# Mutations in a minibinder directed at a Vibrio DNAase

Target, a DNAase from Vibrio: MIEVVTQSKRALGELKPAFRACPQAYTELCKAVNEGRVSLYRLKSADCSLVIAGERDGDNYFLWGVAGRGLRSGITQLCKVVKAAGMSSMTADTAFSGVARLVRSIGVTAKQDGDFIRLDLGVW

Starting minibinder, 68 residues: SALDRRKERSARVRFLEEKRERFAAESRRSGRVDQERLESLVRQARRVYEARGLEEKLRELDEWARSV

The predicted pose of the binder on its target:
């Protein structure tokens, strides 16, 4: 289940740890949410509970950040949601060294260059 | 430094560049430039580049903004 967040303050607080390496990016996220340019979502299932900040541009979904538990299950569900919304790629900065292997295990093509990752959802 | 070069290639920097390229293409197609959106895009990118010390990106941003 995915729900849009209507009270952003708590969800932004939960996302703050995802920006530890770049605190300025958290400041920019807060402004973007307050200006209505970025939406926050909660993705919940038996296996995950995540807060997600992302932004669509064309066919790409830029993932500002994600925090919570059950990332393995949650990434699969997020990929399905983003593809179902009509987007063909998802990009992010990630410190998790195994993320490309994880998304490839569910059949998603991924290219990773340092902390940058691009997921190809178009043929998936 | 090598670390600074990594910050230039981050997903956020790439996303900001892609967003500007899309905006410019849309502006050329329509023959109109949304000045409020242009200013917002420049402000967003400038804040990131300044915080990371990306001086070449700042120069490129200024040149881009003049060319739109």
């Amino acid at each position: 289940m995915i729900e849009v967040v209507t009270q952003s303050k708590r969800a932004l607080g939960e996302l703050k740890p995802a920006f530890r390496a770049c605190p300025q990016a958290y400041t920019e996220l807060c402004k973007a949410v307050n200006e209505g340019r970025v939406s926050l979502y909660r993705l919940k299932s038996a296996d995950c509970s995540l807060v997600i900040a992302g932004e669509r541009d064309g066919d790409n979904y830029f993932l500002w950040g994600v925090a919570g538990r059950g990332l393995r299950s949650g990434i699969t569900q997020l990929c399905k949601v983003v593809k179902a919304a009509g987007m063909s790629s998802m990009t992010a900065d990630t410190a998790f060294s195994g993320v490309a292997r994880l998304v490839r295990s569910i059949g998603v093509t991924a290219k990773q260059d340092g902390d940058f990752i691009r997921l190809d959802l178009g043929v998936w | 430094s090598a670390l600074d070069r990594r910050k230039e290639r981050s997903a956020r920097v790439r996303f900001l560049e892609e967003k500007r390229e899309r905006f410019a293409a849309e502006s050329r197609r329509s023959g109109r430039v949304d000045q409020e959106r242009l200013e917002s895009l420049v402000r967003q990118a400038r804040r990131v580049y300044e915080a990371r010390g990306l001086e070449e990106k700042l120069r490129e941003l200024d040149e881009w903004a003049r060319s739109v």

The target site spans strands and a helical edge. The strands present aromatic Phe62, Trp64 and Phe116 among acidic Glu55, Asp57, Asp93 and Asp113. The helical edge carries Gln24, Glu28 and Lys31, and a loop adds Arg37. The binder lays its second helix across the strands and turns its third toward the edge. All structures and effects on binding are computed, not measured.

## Lys19Ser

If we introduce Lys19Ser, the prediction is looser binding. Lys19, in the binder's second helix, forms a salt bridge with target Glu55 and rests against Asp57. Serine is short and neutral, so it probably loses that pairing, although the variant cannot be placed reliably. The starting design is kept.

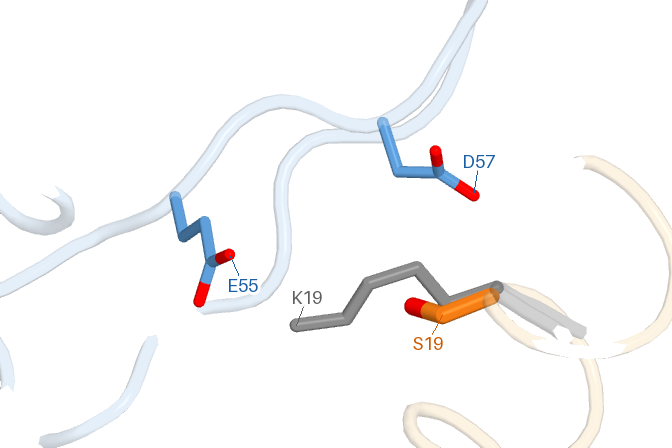
Lys19Ser overlaid on the earlier pose, with the old side chain gray, the new one orange, and target Glu55 and Asp57 blue. These views use one predicted model apiece and draw its polar contacts as dashes; the text counts only contacts that most of the models share.

## Ala11Asn

Ala11Asn appears to impair predicted binding. Ala11, also in the second helix, nestles among target Phe62, Ala92, Asp93 and Phe116, with a backbone hydrogen bond to Asp93. The variant's contacts are uncertain, but a larger, polar amide may not fit this snug space. Alanine stays.

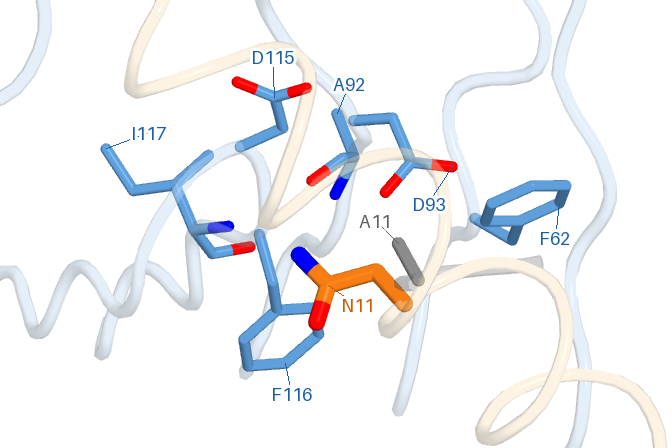
Ala11Asn overlaid on the earlier pose, among target Phe62, Ala92, Asp93 and Phe116.

## Lys19Asn

As for Lys19Asn, the binder is predicted to bind worse, and lysine is retained. No dependable binding geometry emerges. Asparagine can form hydrogen bonds, but like serine it lacks the charge and reach that presumably suit target Glu55.

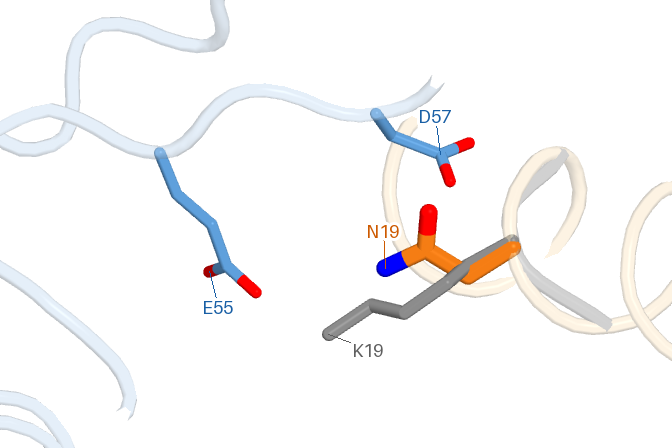
Lys19Asn overlaid on the earlier pose, beside target Glu55 and Asp57.

## Val48Ala

Here Val48Ala is examined. Predicted binding is greatly enhanced, making this the best design so far. Val48, in the third helix, has no consistent target contact, and alanine only grazes target Glu28. Elsewhere, binder Arg12 gains a salt bridge with target Glu55, while binder Arg9 and Phe15 settle against Asp113 and Arg56, respectively. The smaller side chain may therefore act indirectly, letting the helices seat more closely.

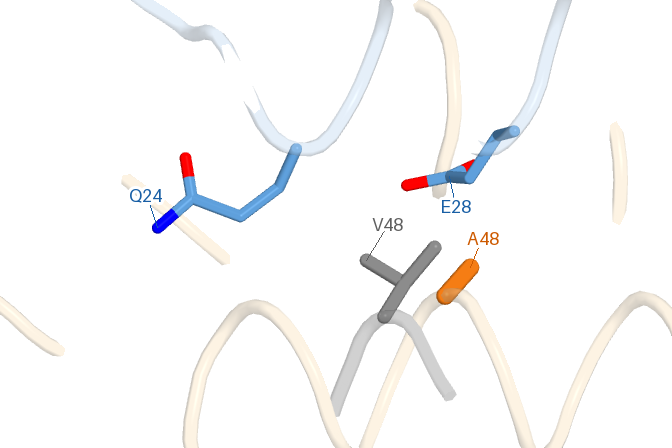
Val48Ala with target Gln24 and Glu28.

## Arg12Gln

If we introduce Arg12Gln, we see much looser computed binding. In the best design so far, second-helix Arg12 pairs with target Glu28 and Glu55, lies against Phe62 and Trp64, and has a backbone hydrogen bond to Asp93, though it sits near the target's like-charged Arg37. The variant's placement is unresolved; glutamine probably gives up the salt bridges without adding aromatic contact. The mutation is dropped.

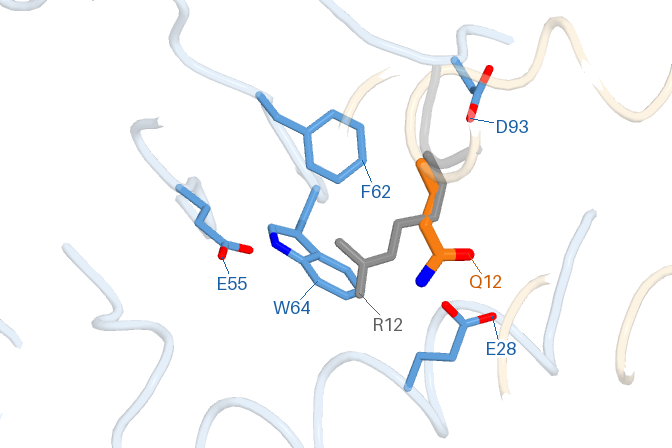
Arg12Gln overlaid on the earlier pose, with target Glu28, Glu55, Phe62 and Trp64.

## Phe15Leu

Phe15Leu appears to impair modelled binding severely. Phe15 extends from the second helix over target Glu55, Arg56, Asp57 and Phe62. No trustworthy complex is obtained with leucine, whose smaller, branched side chain may not cover this surface as a flat ring does. Phenylalanine stays.

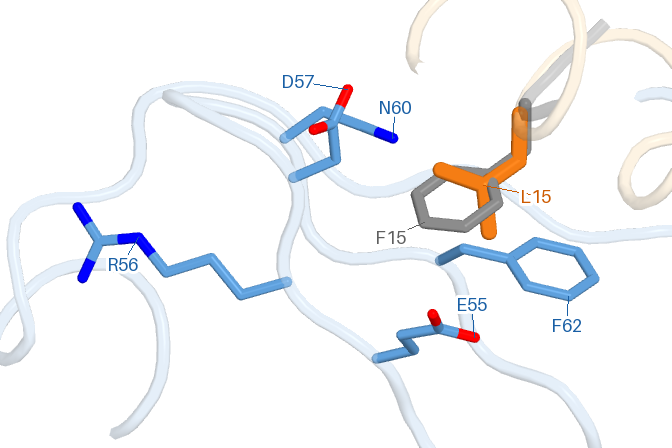
Phe15Leu overlaid on the earlier pose, with target Glu55, Arg56, Asp57 and Phe62.

## Arg12Tyr

As for Arg12Tyr, the binder is expected to bind better. Tyrosine lies against target Glu28, Phe62 and Trp64. Arginine's salt bridges and backbone hydrogen bond disappear, as do contacts of binder Ala11 with target Thr91 and binder Phe15 with Arg56. Aromatic packing, together with relief from repulsion by target Arg37, plausibly outweighs these losses. Tyr12 is carried forward with Ala48.

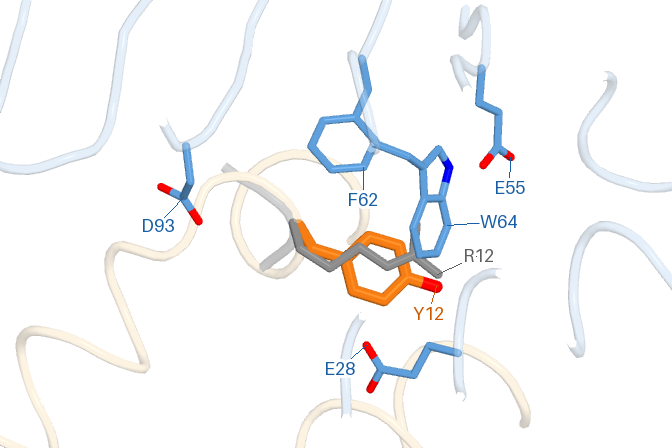
Arg12Tyr with target Glu28, Glu55, Phe62 and Trp64.

## Lys19His

Here Lys19His is examined. Predicted binding is sharply diminished, so lysine remains. Histidine is shorter and mostly uncharged at neutral pH, making it an unlikely substitute in the salt bridge to target Glu55. Its own contacts cannot be assigned reliably.

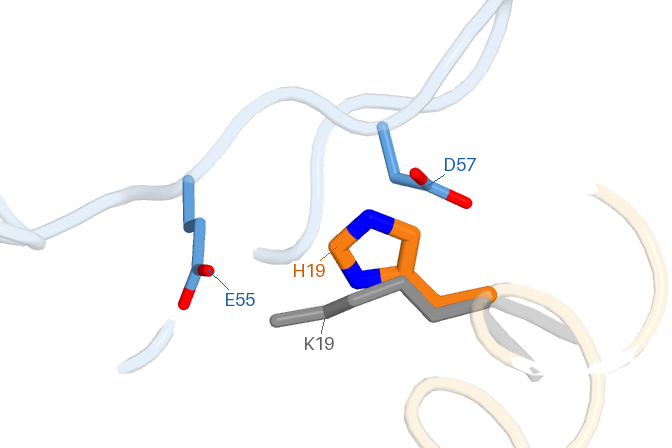
Lys19His overlaid on the earlier pose, beside target Glu55 and Asp57.

## Lys19Arg

If we introduce Lys19Arg, the prediction is far looser binding, with no well-defined arrangement on the target. Arginine preserves the positive charge, so charge alone seems insufficient. Its broad guanidinium group may fit poorly where lysine meets target Glu55 and Asp57. Lysine is kept.

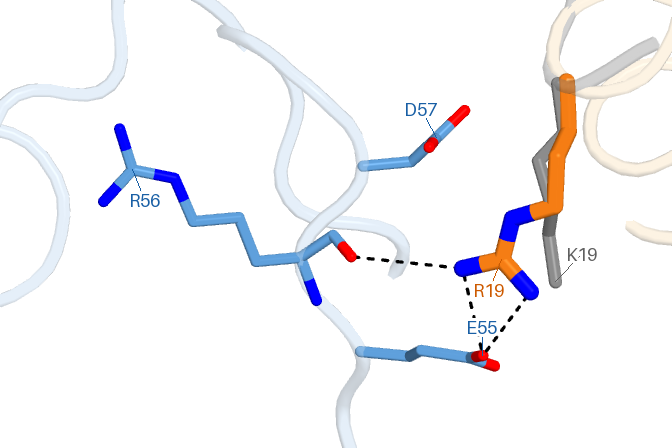
Lys19Arg with target Glu55, Arg56 and Asp57.

## Arg47Asp

Arg47Asp appears to improve predicted binding. In the third helix, Arg47 forms a salt bridge with target Glu35 but lies close to the target's positive Lys31 and Arg37. Aspartate pairs with Lys31 instead, probably turning local repulsion into attraction. The best design so far now carries Arg12Tyr/Arg47Asp/Val48Ala.

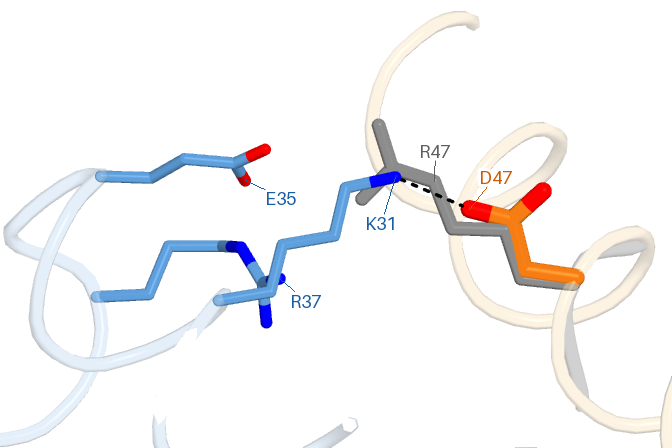
Arg47Asp with target Lys31, Glu35 and Arg37.

## Asp47Ile

As for Asp47Ile, the binder ends up with worse computed binding. Isoleucine still touches target Lys31 but cannot form the salt bridge, the likely source of the decline. Binder Ser10 gains a hydrogen bond to target Asp93, while binder Lys19 comes near the target's like-charged Arg37. Aspartate stays.

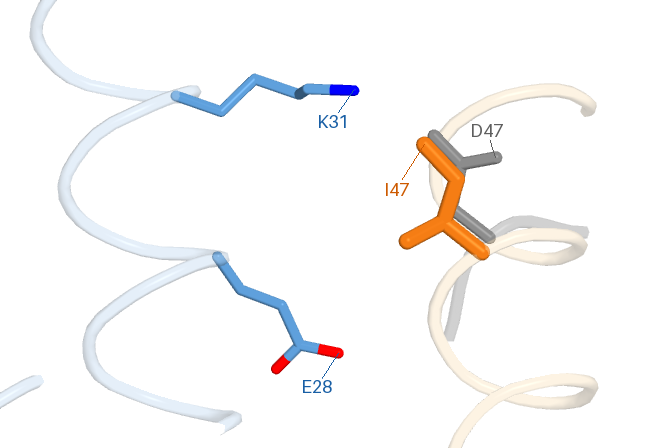
Asp47Ile with target Glu28 and Lys31.

## Arg37Asn

Here Arg37Asn is examined. Predicted binding is essentially unaffected. This is the binder's own Arg37, in the third helix, and neither it nor asparagine makes a persistent target contact, which probably explains the tolerance. The mutation is not carried forward.

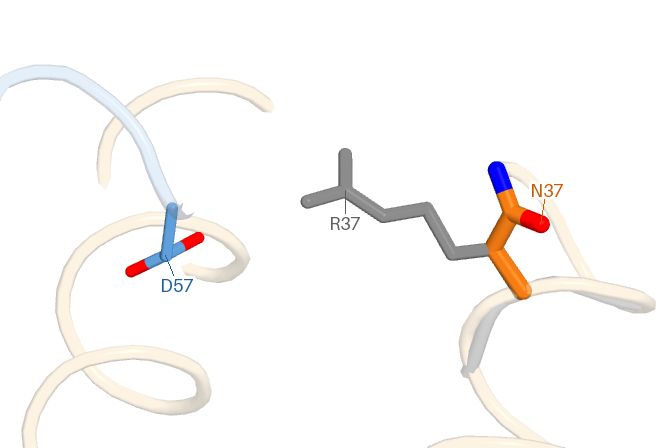
Binder Arg37Asn with target Asp57.

## Tyr12Lys

If we introduce Tyr12Lys, we see much looser modelled binding. Lysine retains contact with target Phe62 and Trp64, adding a salt bridge to Glu28 and a backbone hydrogen bond to Asp93. However, binder Arg52 loses its own bridge to Glu28, and binder Arg43 approaches the target's positive Lys31. Lysine may compete with Arg52 while offering less packing surface than a ring. Tyrosine is retained.

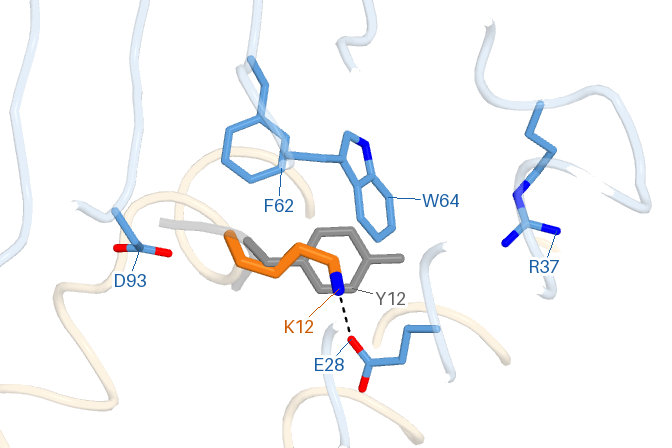
Tyr12Lys with target Glu28, Phe62, Trp64 and Asp93.

## Arg9Asp

Arg9Asp appears to impair predicted binding greatly. Arg9, in the first helix, forms a salt bridge with target Asp113. With aspartate the binder shifts, leaving Asp9 near the target's similarly charged Glu28 and giving binder Gln44 a hydrogen bond to Glu55. The original pair probably helps orient the binder, and Arg9 is kept.

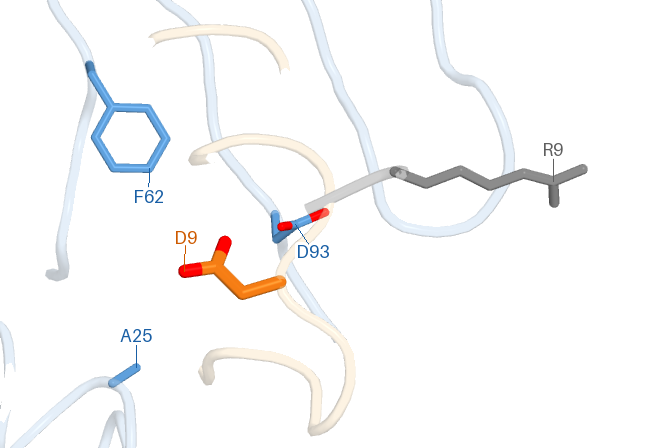
Arg9Asp with the old binder overlaid on the new pose, beside target Ala25, Phe62 and Asp93.

## Lys19Leu

As for Lys19Leu, the binder is predicted to bind far worse, and its position becomes uncertain. Leucine resembles lysine's hydrocarbon stem but has no amine, suggesting that nonpolar contact alone is inadequate beside target Glu55 and Asp57. The mutation is dropped.

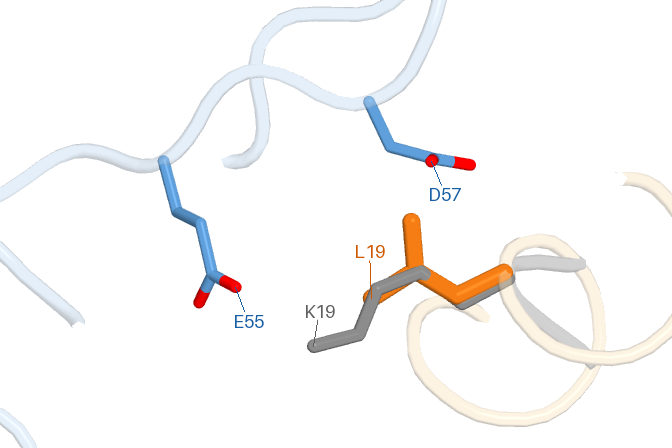
Lys19Leu overlaid on the earlier pose, beside target Glu55 and Asp57.

## Tyr12His

Here Tyr12His is examined. Computed binding is diminished. Histidine touches target Glu28, Phe62 and Trp64 as tyrosine does, and adds a backbone hydrogen bond to Asp93, so the contacts do not explain the decline. Its smaller, more polar ring may cover the aromatic patch less well. Tyrosine stays.

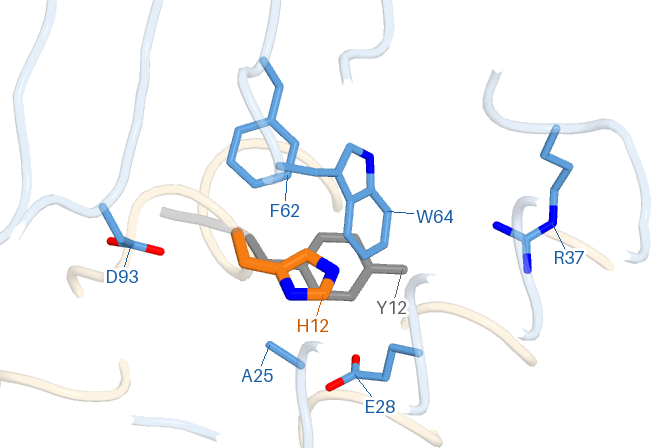
Tyr12His with target Glu28, Phe62, Trp64 and Asp93.

## Arg52Tyr

If we introduce Arg52Tyr, much looser binding is expected. This third-helix position trades a salt bridge with target Glu28 for contact with Gln24. Binder Ala11 also loses its contact with target Ala92 and its backbone hydrogen bond to Asp93, suggesting that the bridge steadies the wider interface. Arginine is retained.

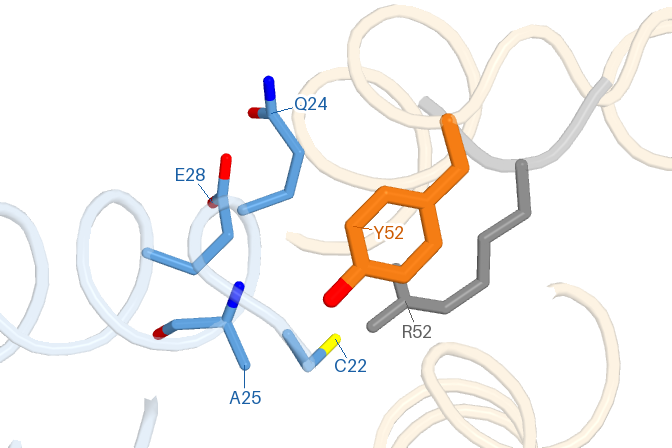
Arg52Tyr with target Gln24 and Glu28.

## Asp47Glu

Asp47Glu appears to leave predicted binding about the same. Glutamate preserves the salt bridge with target Lys31 and also rests against that residue. Negative charge seems to matter more here than length, and aspartate is kept.

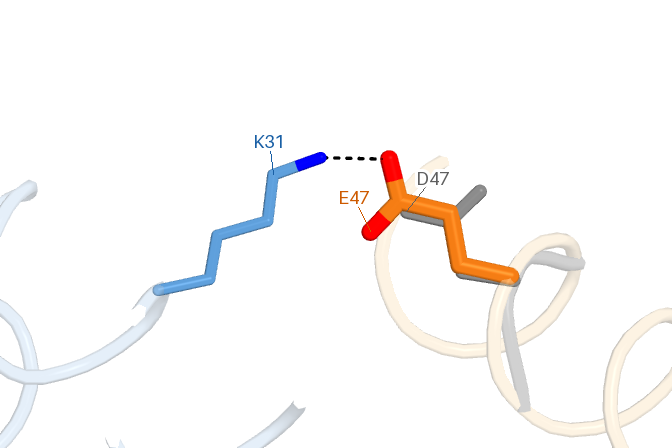
Asp47Glu with target Lys31.

## Arg12Tyr/Arg47Asp/Val48Ala

The best design overall carries Arg12Tyr/Arg47Asp/Val48Ala. It is predicted to bind far better than the start, and its interface is modelled with confidence.

Final sequence: SALDRRKERSAYVRFLEEKRERFAAESRRSGRVDQERLESLVRQARDAYEARGLEEKLRELDEWARSV

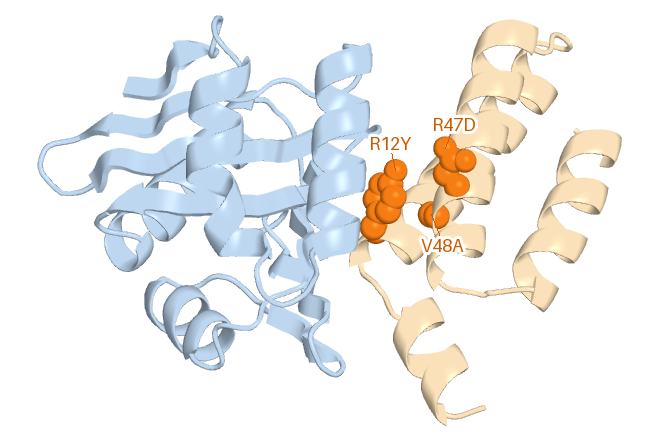
The final complex, with the target pale blue, the binder pale orange, and side chains that differ from the start as orange spheres.

Against the target's strands, the predictions favor a binder helix with a small Ala11, a large aromatic Tyr12 facing target Phe62 and Trp64, and a flat Phe15. Beside target Glu55 they favor Lys19 over every replacement tried, even arginine. Binder Arg14 and Glu18 also pair with target Asp113 and Arg118, though their importance is untested.

Around this core, the predictions favor complementary charges: binder Arg9 for target Asp113, Arg52 for Glu28, and either acidic residue at position 47 for Lys31. Alanine is strongly preferred to valine at position 48, despite little direct contact. The changes they disfavor are added bulk at binder positions 11 and 48, smaller or nonaromatic side chains at 12 and 15, a positive charge facing target Lys31, and loss of the salt bridges at 9, 19, 47 and 52.